The starting design was a 69-residue minibinder that lay against the ribosome maturation factor RimM, using its first helix and third strand.

Target sequence: MKTQDLVVMGYVSGAFGVRGWVRIQADTEYADGLFDYPTWWIGREDSWQEYRVVEGKAQPKGVVAQLEGVDDRDVACALRGCEVAIPRSALPETGDNEFYWADLIGMAVSNPAGTAFGVVDSLMQTGANDVLVVRDGKQQTLIPFVKAFILDVDLQARRLTVDWEAGF

Starting design: SPEEDENIARIALRAADYQEKKDPEIRAEYDLVEDGGEEYIELRVYKGDDIFLVFRFPPFVKKVFEENQ

Structure prediction before any mutation:
């Protein structure tokens, strides 16, 4: 069982039909590429099992898939609530200035003057651009994730350098 | 919680102020909007004619925006 460095793409919301298909609620970041992965890890915390994806379809109410070995409704229902994940190493490499939210979470944020703003706690979708939610204890700073305010993204050192000032 | 919503609104306003300080083409506006039968206070940040950011808050947050005039 592989439990290290998994990236959660969504979760099993229930069974679909009587032949053991499962319904998946996919995270928005991964919805378009979910079926690029021939196997998925399904489970919770420290109890994961790998399943081969036999077939999948996008539908108006979400994604449905048939998993090898999950061939009736009772087996599919047993997976309800489990998370669906892949190894981080299976994610495609991104181009310049394209970053997964999962890679940004936890990065330390500072400006060139050395002011520390905390770590990236989450991101907010605002329709046009994403916004970093940067937390330092109880304090939060919202910084648009755009070139005007993001001076450098160092994934190796886990550091973000921003054009921002304290108090904003 | 209501305290969290108000705090995030204050932070979003300060972030909008910083953006306006840095770029004269950026402007922020807010008003009460209705969408899908629900009311919101909507903070919009524009760059030129384009929407740059949009935040929505529960209507009770309106006082936060009025306090910062």
């Amino acid at each position: 069982m592989k439990t290290q460095d998994l990236v959660v793409m969504g979760y099993v919301s229930g069974a679909f039909g009587v032949r053991g298909w499962v319904r998946i609620q996919a995270d928005t970041e991964y919805a378009d590429g979910l079926f690029d992965y021939p196997t998925w890890w399904i489970g919770r915390e420290d109890s994961w099992q790998e399943y081969r994806v036999v077939e999948g379809k996008a539908q108006p109410k979400g994604v449905v898939a048939q998993l090898e070995g999950v061939d009736d409704r009772d087996v599919a229902c047993a997976l309800r609530g489990c998370e669906v994940a892949i190894p981080r190493s299976a994610l495609p490499e991104t181009g310049d200035n394209e970053f997964y939210w999962a890679d940004l979470i936890g990065m330390a944020v500072s400006n060139p003057a050395g002011t520390a703003f905390g770590v990236v706690d989450s991101l907010m979708q605002t329709g046009a651009n994403d916004v970093l939610v940067v937390r330092d204890g109880k304090q939060q700073t919202l910084i648009p994730f755009v070139k005007a305010f993001i001076l450098d993204v160092d994934l190796q050192a886990r550091r973000l350098t921003v054009d921002w000032e304290a108090g904003f | 919680s209501p305290e969290e919503d108000e705090n995030i609104a204050r932070i979003a306003l300060r972030a909008a102020d910083y953006q306006e300080k840095k770029d004269p083409e950026i402007r922020a506006e807010y008003d009460l909007v209705e969408d899908g039968g629900e009311e919101y206070i909507e903070l919009r940040v524009y760059k030129g004619d384009d929407i740059f950011l949009v935040f929505r808050f529960p209507p009770f947050v309106k006082k936060v925006f009025e306090e910062n005039q």

Along the binder's helix, I11 rested on the target's Q140, T141 and L142, while A15, Y18 and Q19 met a largely aromatic loop surface that included F149, W164 and F168. Binder K21 and K22 formed salt bridges with target E165 and D163, respectively. On the binder's strand, F52 made a backbone hydrogen bond to target N129, and L53 and F55 together covered the target's M124, T126, V131 and P144.

All structures and outcomes here were computed rather than measured, and real binding may differ.

## Mutant 1: position 22

The substitution of K to R at position 22 was read as a large loss in predicted affinity. The binder's lysine had lain against target F149 while pairing with D163. Arginine kept the charge, but the complex could no longer be modelled reliably. Its broad guanidinium group may have fitted this site less well than the compact amine.

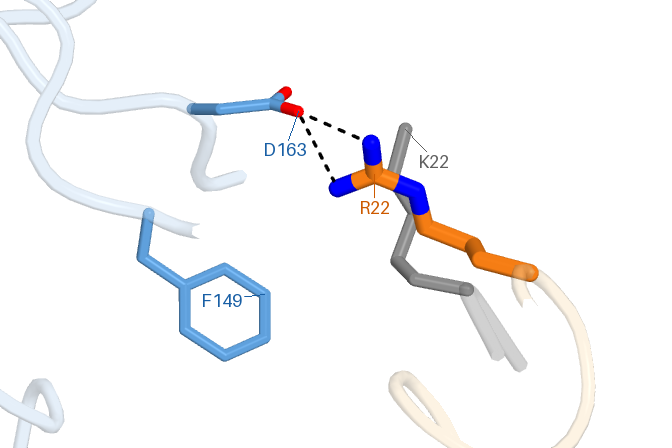
K to R at position 22 beside target F149 and D163, with the old side chain gray, the new one orange and target residues blue. Only one of the repeated predictions is pictured each time, with dashes for its possible hydrogen bonds; the text counts only contacts that most of the models share.

## Mutant 2: position 53

With L to I at position 53, the binder was expected to bind far less avidly than the working design, which was still the starting sequence. This strand leucine had touched target T126, N129, V131 and P144, and the mutant had no dependable placement. Isoleucine is equal in size but branches nearer the backbone, suggesting that shape mattered here.

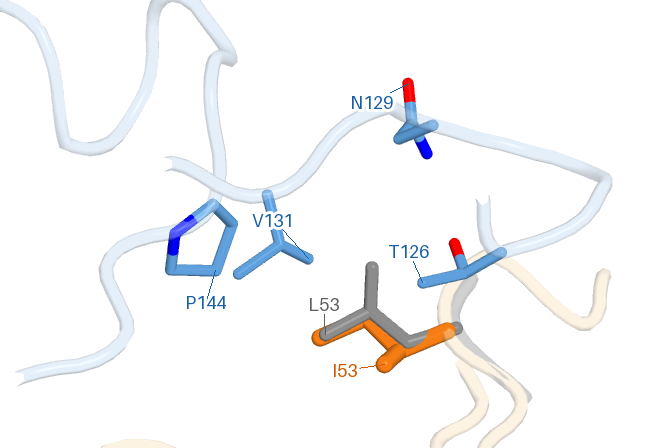
L to I at position 53, overlaid on the earlier pose, with target T126, N129, V131 and P144.

## Mutant 3: position 12

A to K at position 12 was a large predicted loss for binding. The helix alanine had only grazed target L142, and lysine left the binding arrangement uncertain. A long, charged side chain probably found neither room nor a partner beside this nonpolar surface.

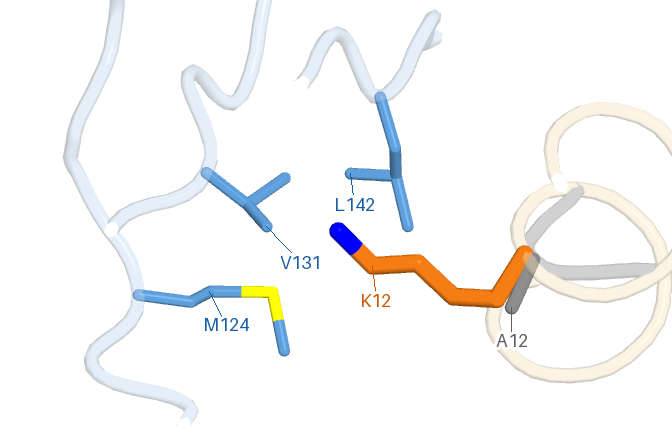
A to K at position 12, overlaid on the earlier pose, with target M124, V131 and L142.

## Mutant 4: position 7

When the binder was modified by N to Q at position 7, its computed affinity fell. The helix asparagine had made only glancing contact with target Q140. Glutamine carries the same amide one carbon farther out, yet gave no trustworthy complex. So slight a contact did not explain the loss.

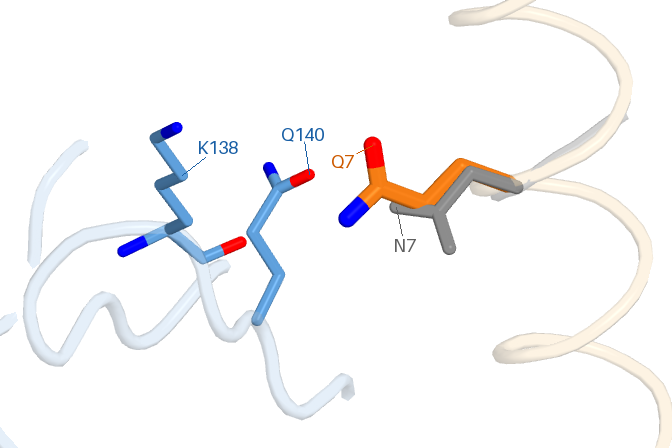
N to Q at position 7, overlaid on the earlier pose, with target K138 and Q140.

## Mutant 5: position 8

For I to M at position 8, predicted binding was up. Isoleucine had scarcely reached target Q140 and L142 from the helix, whereas methionine settled against L142. Its longer, flexible side chain probably closed the gap to this hydrophobic strand residue. The mutant became the working design.

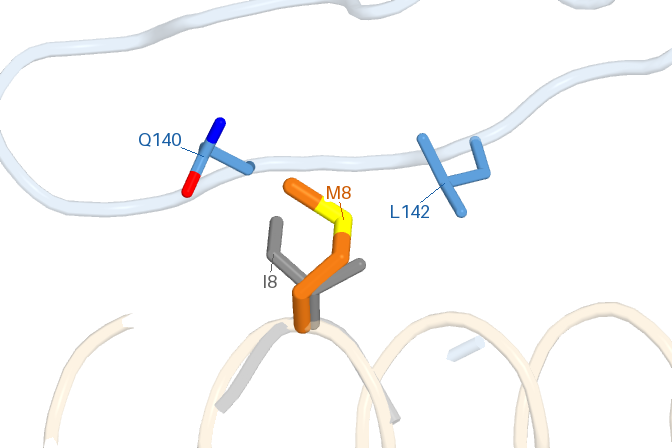
I to M at position 8, with target Q140 and L142.

## Mutant 6: position 55

Carrying F to Q at position 55, the binder was predicted to bind far less readily. The phenylalanine on its strand had covered target M124, T126, V131 and L142, and without it no convincing complex emerged. A polar amide was presumably a poor replacement for a ring on this mostly hydrophobic patch.

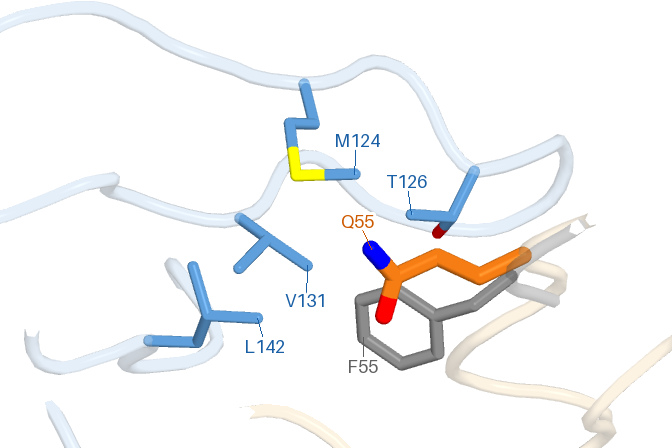
F to Q at position 55, overlaid on the earlier pose, with target M124, T126, V131 and L142.

## Mutant 7: position 18

Y to W at position 18 was judged a large loss in modelled affinity. The tyrosine had nestled among target F149, D163, W164, E165 and F168, hydrogen bonding to both the backbone and side chain of D163. With tryptophan, the binder's placement became unreliable. The larger ring may have been hard to accommodate in this version of the helix.

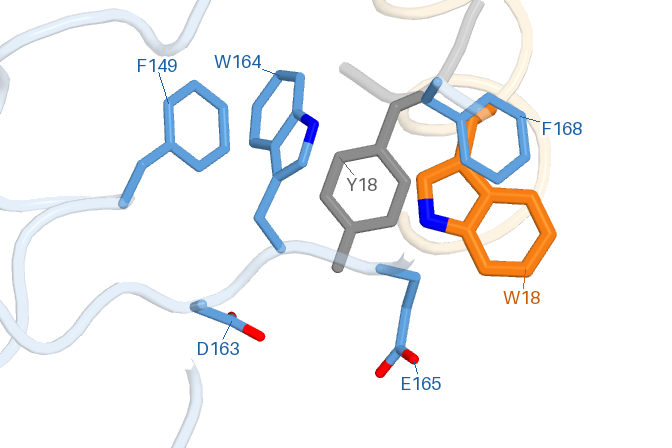
Y to W at position 18, with target F149, D163, W164, E165 and F168.

## Mutant 8: positions 19 and 22

The binder with Q to F at position 19 and K to R at position 22 was expected to bind less avidly than the working design. Its glutamine had touched target P144, F149 and W164, and its lysine F149 and D163. The double mutant could not be placed with confidence. Arginine had already been unfavorable alone, but the part played by phenylalanine was not isolated.

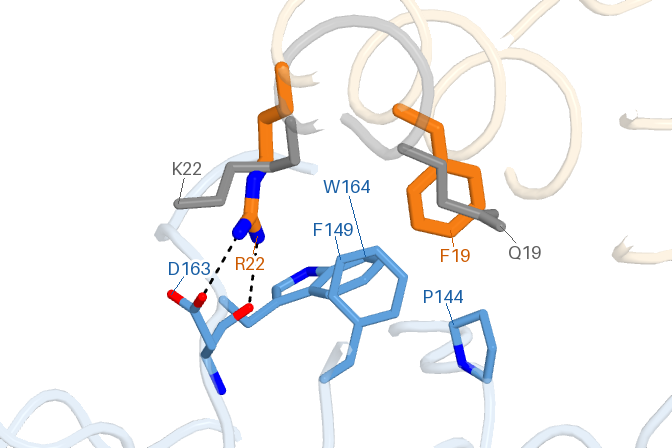
Q to F at position 19 and K to R at position 22, with target P144, F149, D163 and W164.

## Mutant 9: position 19

Q to M at position 19 was a large predicted gain for binding. Methionine met the same target residues as glutamine, P144, F149 and W164, and binder F52 gained contact with F149. These nonpolar rings probably suited a thioether better than an amide, which is costly to bury without hydrogen bonds. M19 joined M8 in the working design.

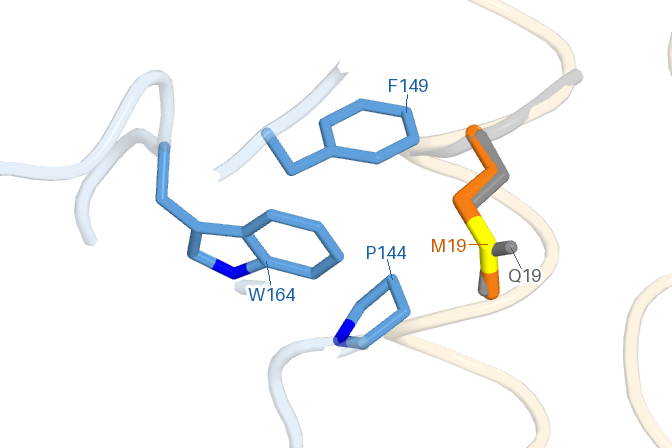
Q to M at position 19, with target P144, F149 and W164.

## Mutant 10: position 8

After the substitution of M to R at position 8, computed affinity held about steady. Arginine preserved the contact with target L142 and added a salt bridge to E55 and a hydrogen bond to Q140. The cost of drawing charged groups out of water may have offset these additions. The working design kept methionine.

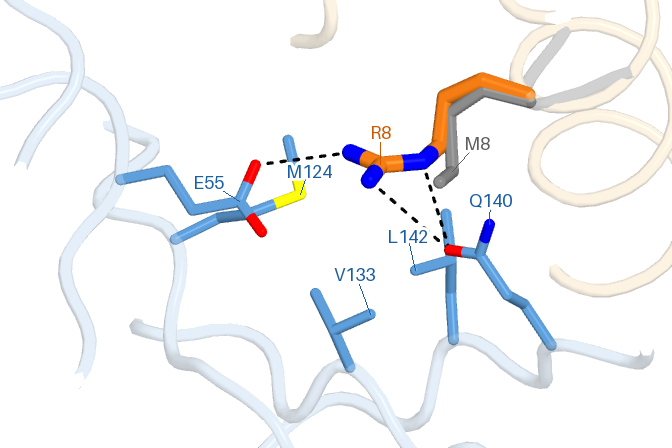
M to R at position 8, with the old binder overlaid on the new pose near target E55, Q140 and L142.

## Mutant 11: position 22

The prediction for K to W at position 22 was that binding was down. Tryptophan lay against target A148 and F149 and hydrogen bonded to D163, but the lysine's salt bridge was gone. Taken with the arginine result, this suggested that the site favored both a positive charge and a slender side chain.

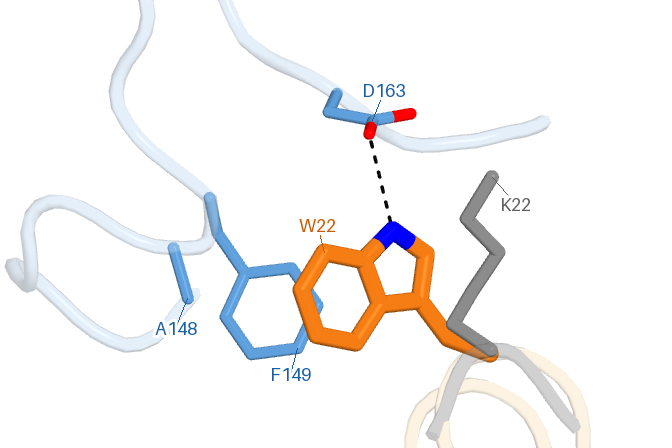
K to W at position 22, with target A148, F149 and D163.

## Mutant 12: position 11

Given I to A at position 11, the binder was predicted to bind more readily. Alanine gave up contact with target T141 but retained Q140 and L142. Meanwhile, binder R14 gained a hydrogen bond to the backbone of target Q140, and binder F52 reached target P144. Removing bulk may have let the helix seat more closely. A11 was carried forward.

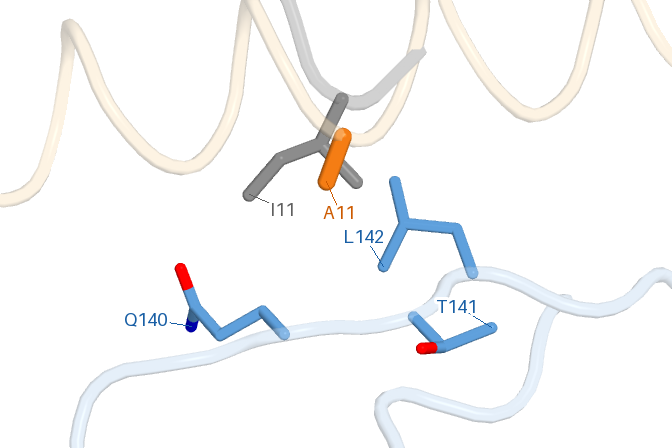
I to A at position 11, with target Q140, T141 and L142.

## Mutant 13: position 18

Y to F at position 18 made no real difference to predicted affinity. Losing the hydroxyl removed the hydrogen bonds to target D163, while the ring kept all its neighbors. Aromatic packing therefore seemed to supply most of this residue's contribution. The working design retained tyrosine.

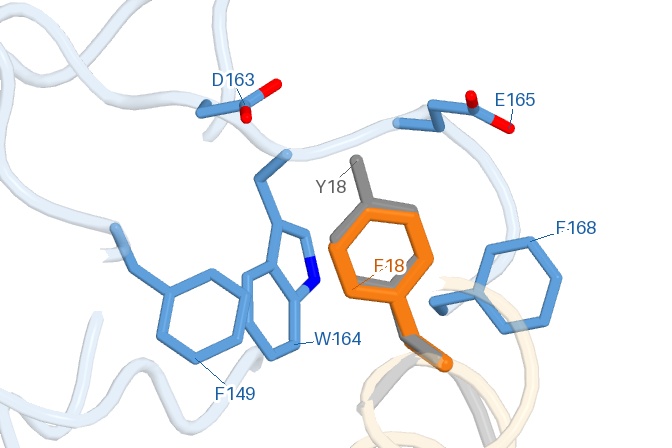
Y to F at position 18, with target F149, D163, W164, E165 and F168.

## Mutant 14: position 11

With A to K at position 11, the binder was expected to bind far less avidly than the working design. Lysine still touched target Q140 and L142, and binder I26 picked up target F149. However, the binder's R14 lost its hydrogen bond to Q140, and its F52 and F55 parted from target P144 and L142, respectively. As with isoleucine, a side chain larger than alanine appeared to hinder seating.

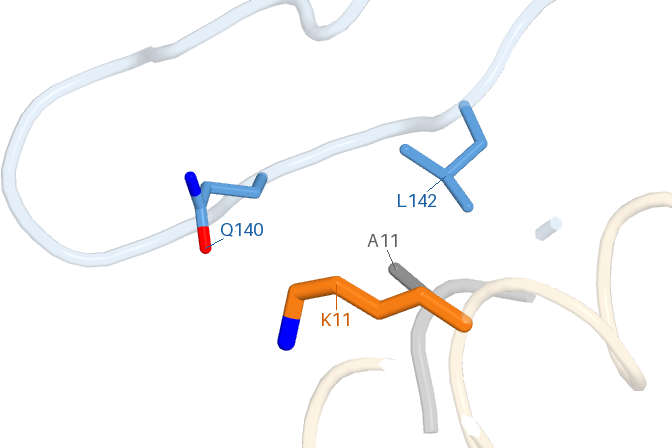
A to K at position 11, with target Q140 and L142.

## Mutant 15: position 17

D to V at position 17 was roughly binding-neutral in the prediction and was not kept. Aspartate and valine both leaned from the helix onto target F168. Since a charged and a hydrophobic residue served about equally, this contact was probably peripheral.

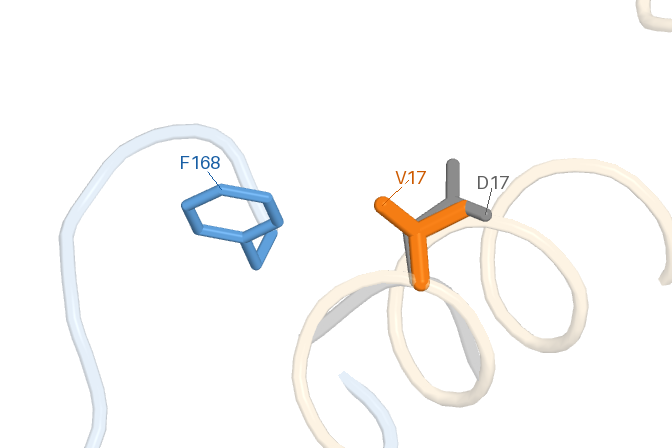
D to V at position 17, with target F168.

## Mutant 16: position 54

Modifying the binder by V to T at position 54 left its computed affinity essentially steady. The strand valine had shared a backbone-to-backbone hydrogen bond with target T126, which the similarly shaped threonine only brushed. That bond was apparently dispensable. Valine stayed in the working design.

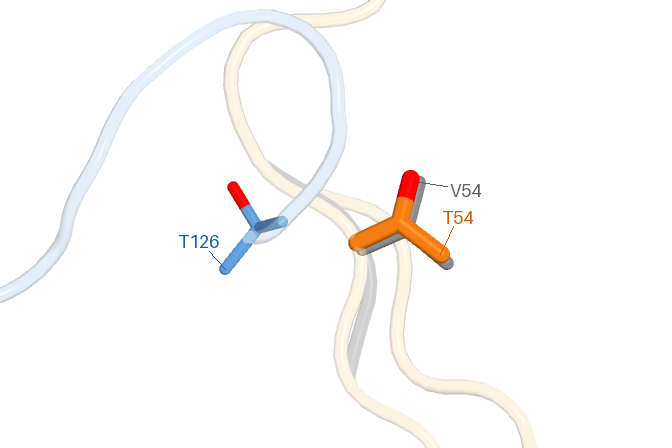
V to T at position 54, with target T126.

## Mutant 17: positions 8 and 18

For M to R at position 8 together with Y to W at position 18, predicted binding was up. Where methionine had rested only on target L142, arginine also lay along M124 and V133, formed a salt bridge with E55 and hydrogen bonded to Q140, although it approached the like charge of target R135. Tryptophan kept the tyrosine's neighbors and its bond to the backbone of target D163, but not the bond to that side chain. Binder K21 exchanged its salt bridge with target E165 for contact with F168.

Neither substitution could be credited alone. Arginine had been neutral before binder A11 was present, and tryptophan strongly unfavorable before both A11 and M19. Those intervening changes, or the pairing itself, may have altered the fit. Both substitutions entered the working design.

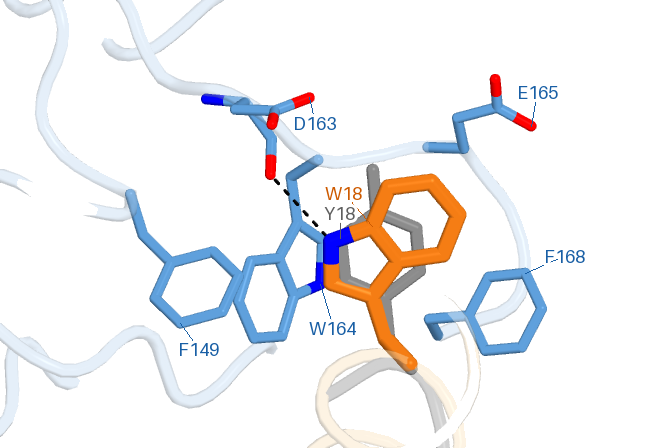
Y to W at position 18, with the old binder overlaid on the new pose near target F149, D163, W164 and F168.

## Mutant 18: position 15

Bearing A to Y at position 15, the binder was predicted to bind far less readily. Alanine had been tucked against target L142 and W164, and tyrosine yielded no credible placement. There was probably too little room for a ring between the helix and the target.

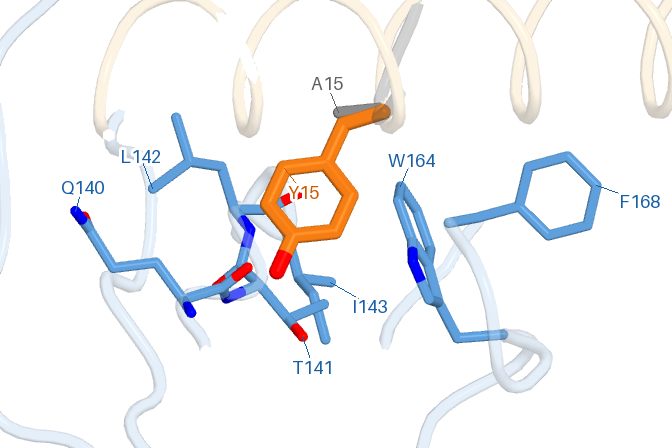
A to Y at position 15, overlaid on the earlier pose, with target residues including L142, W164 and F168.

## What the predictions favored

Mutant 17 was the best design overall, with far stronger predicted binding than the start. It differed by I to R at position 8, I to A at position 11, Y to W at position 18 and Q to M at position 19.

Final design: SPEEDENRARAALRAADWMEKKDPEIRAEYDLVEDGGEEYIELRVYKGDDIFLVFRFPPFVKKVFEENQ

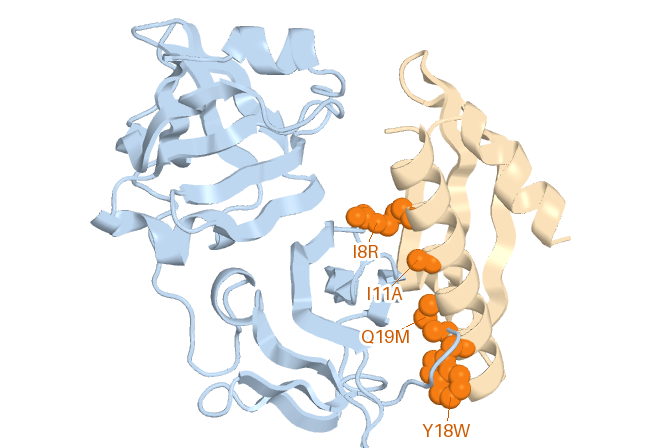
The final complex, with the target pale blue, the binder pale orange and side chains that differ from the start as orange spheres.

On the binder's helix, the predictions favored a long side chain at position 8, methionine or arginine, to reach target L142, and small alanines at positions 11, 12 and 15. Against the target's aromatic loops, they favored a ring at position 18, methionine at 19 and lysine at 22, the last paired with target D163. Tyrosine and phenylalanine were comparable at position 18, whereas tryptophan was favored only alongside binder R8, A11 and M19.

On the binder's strand, F52, L53 and F55 supplied hydrophobic cover for the target surface around M124, V131 and P144. Binder positions 17 and 54 tolerated the substitutions tried. The changes to avoid, according to the predictions, were bulk at positions 11, 12 and 15, arginine or tryptophan at 22, a longer amide at 7, branching near the backbone at 53 and a polar replacement for the ring at 55.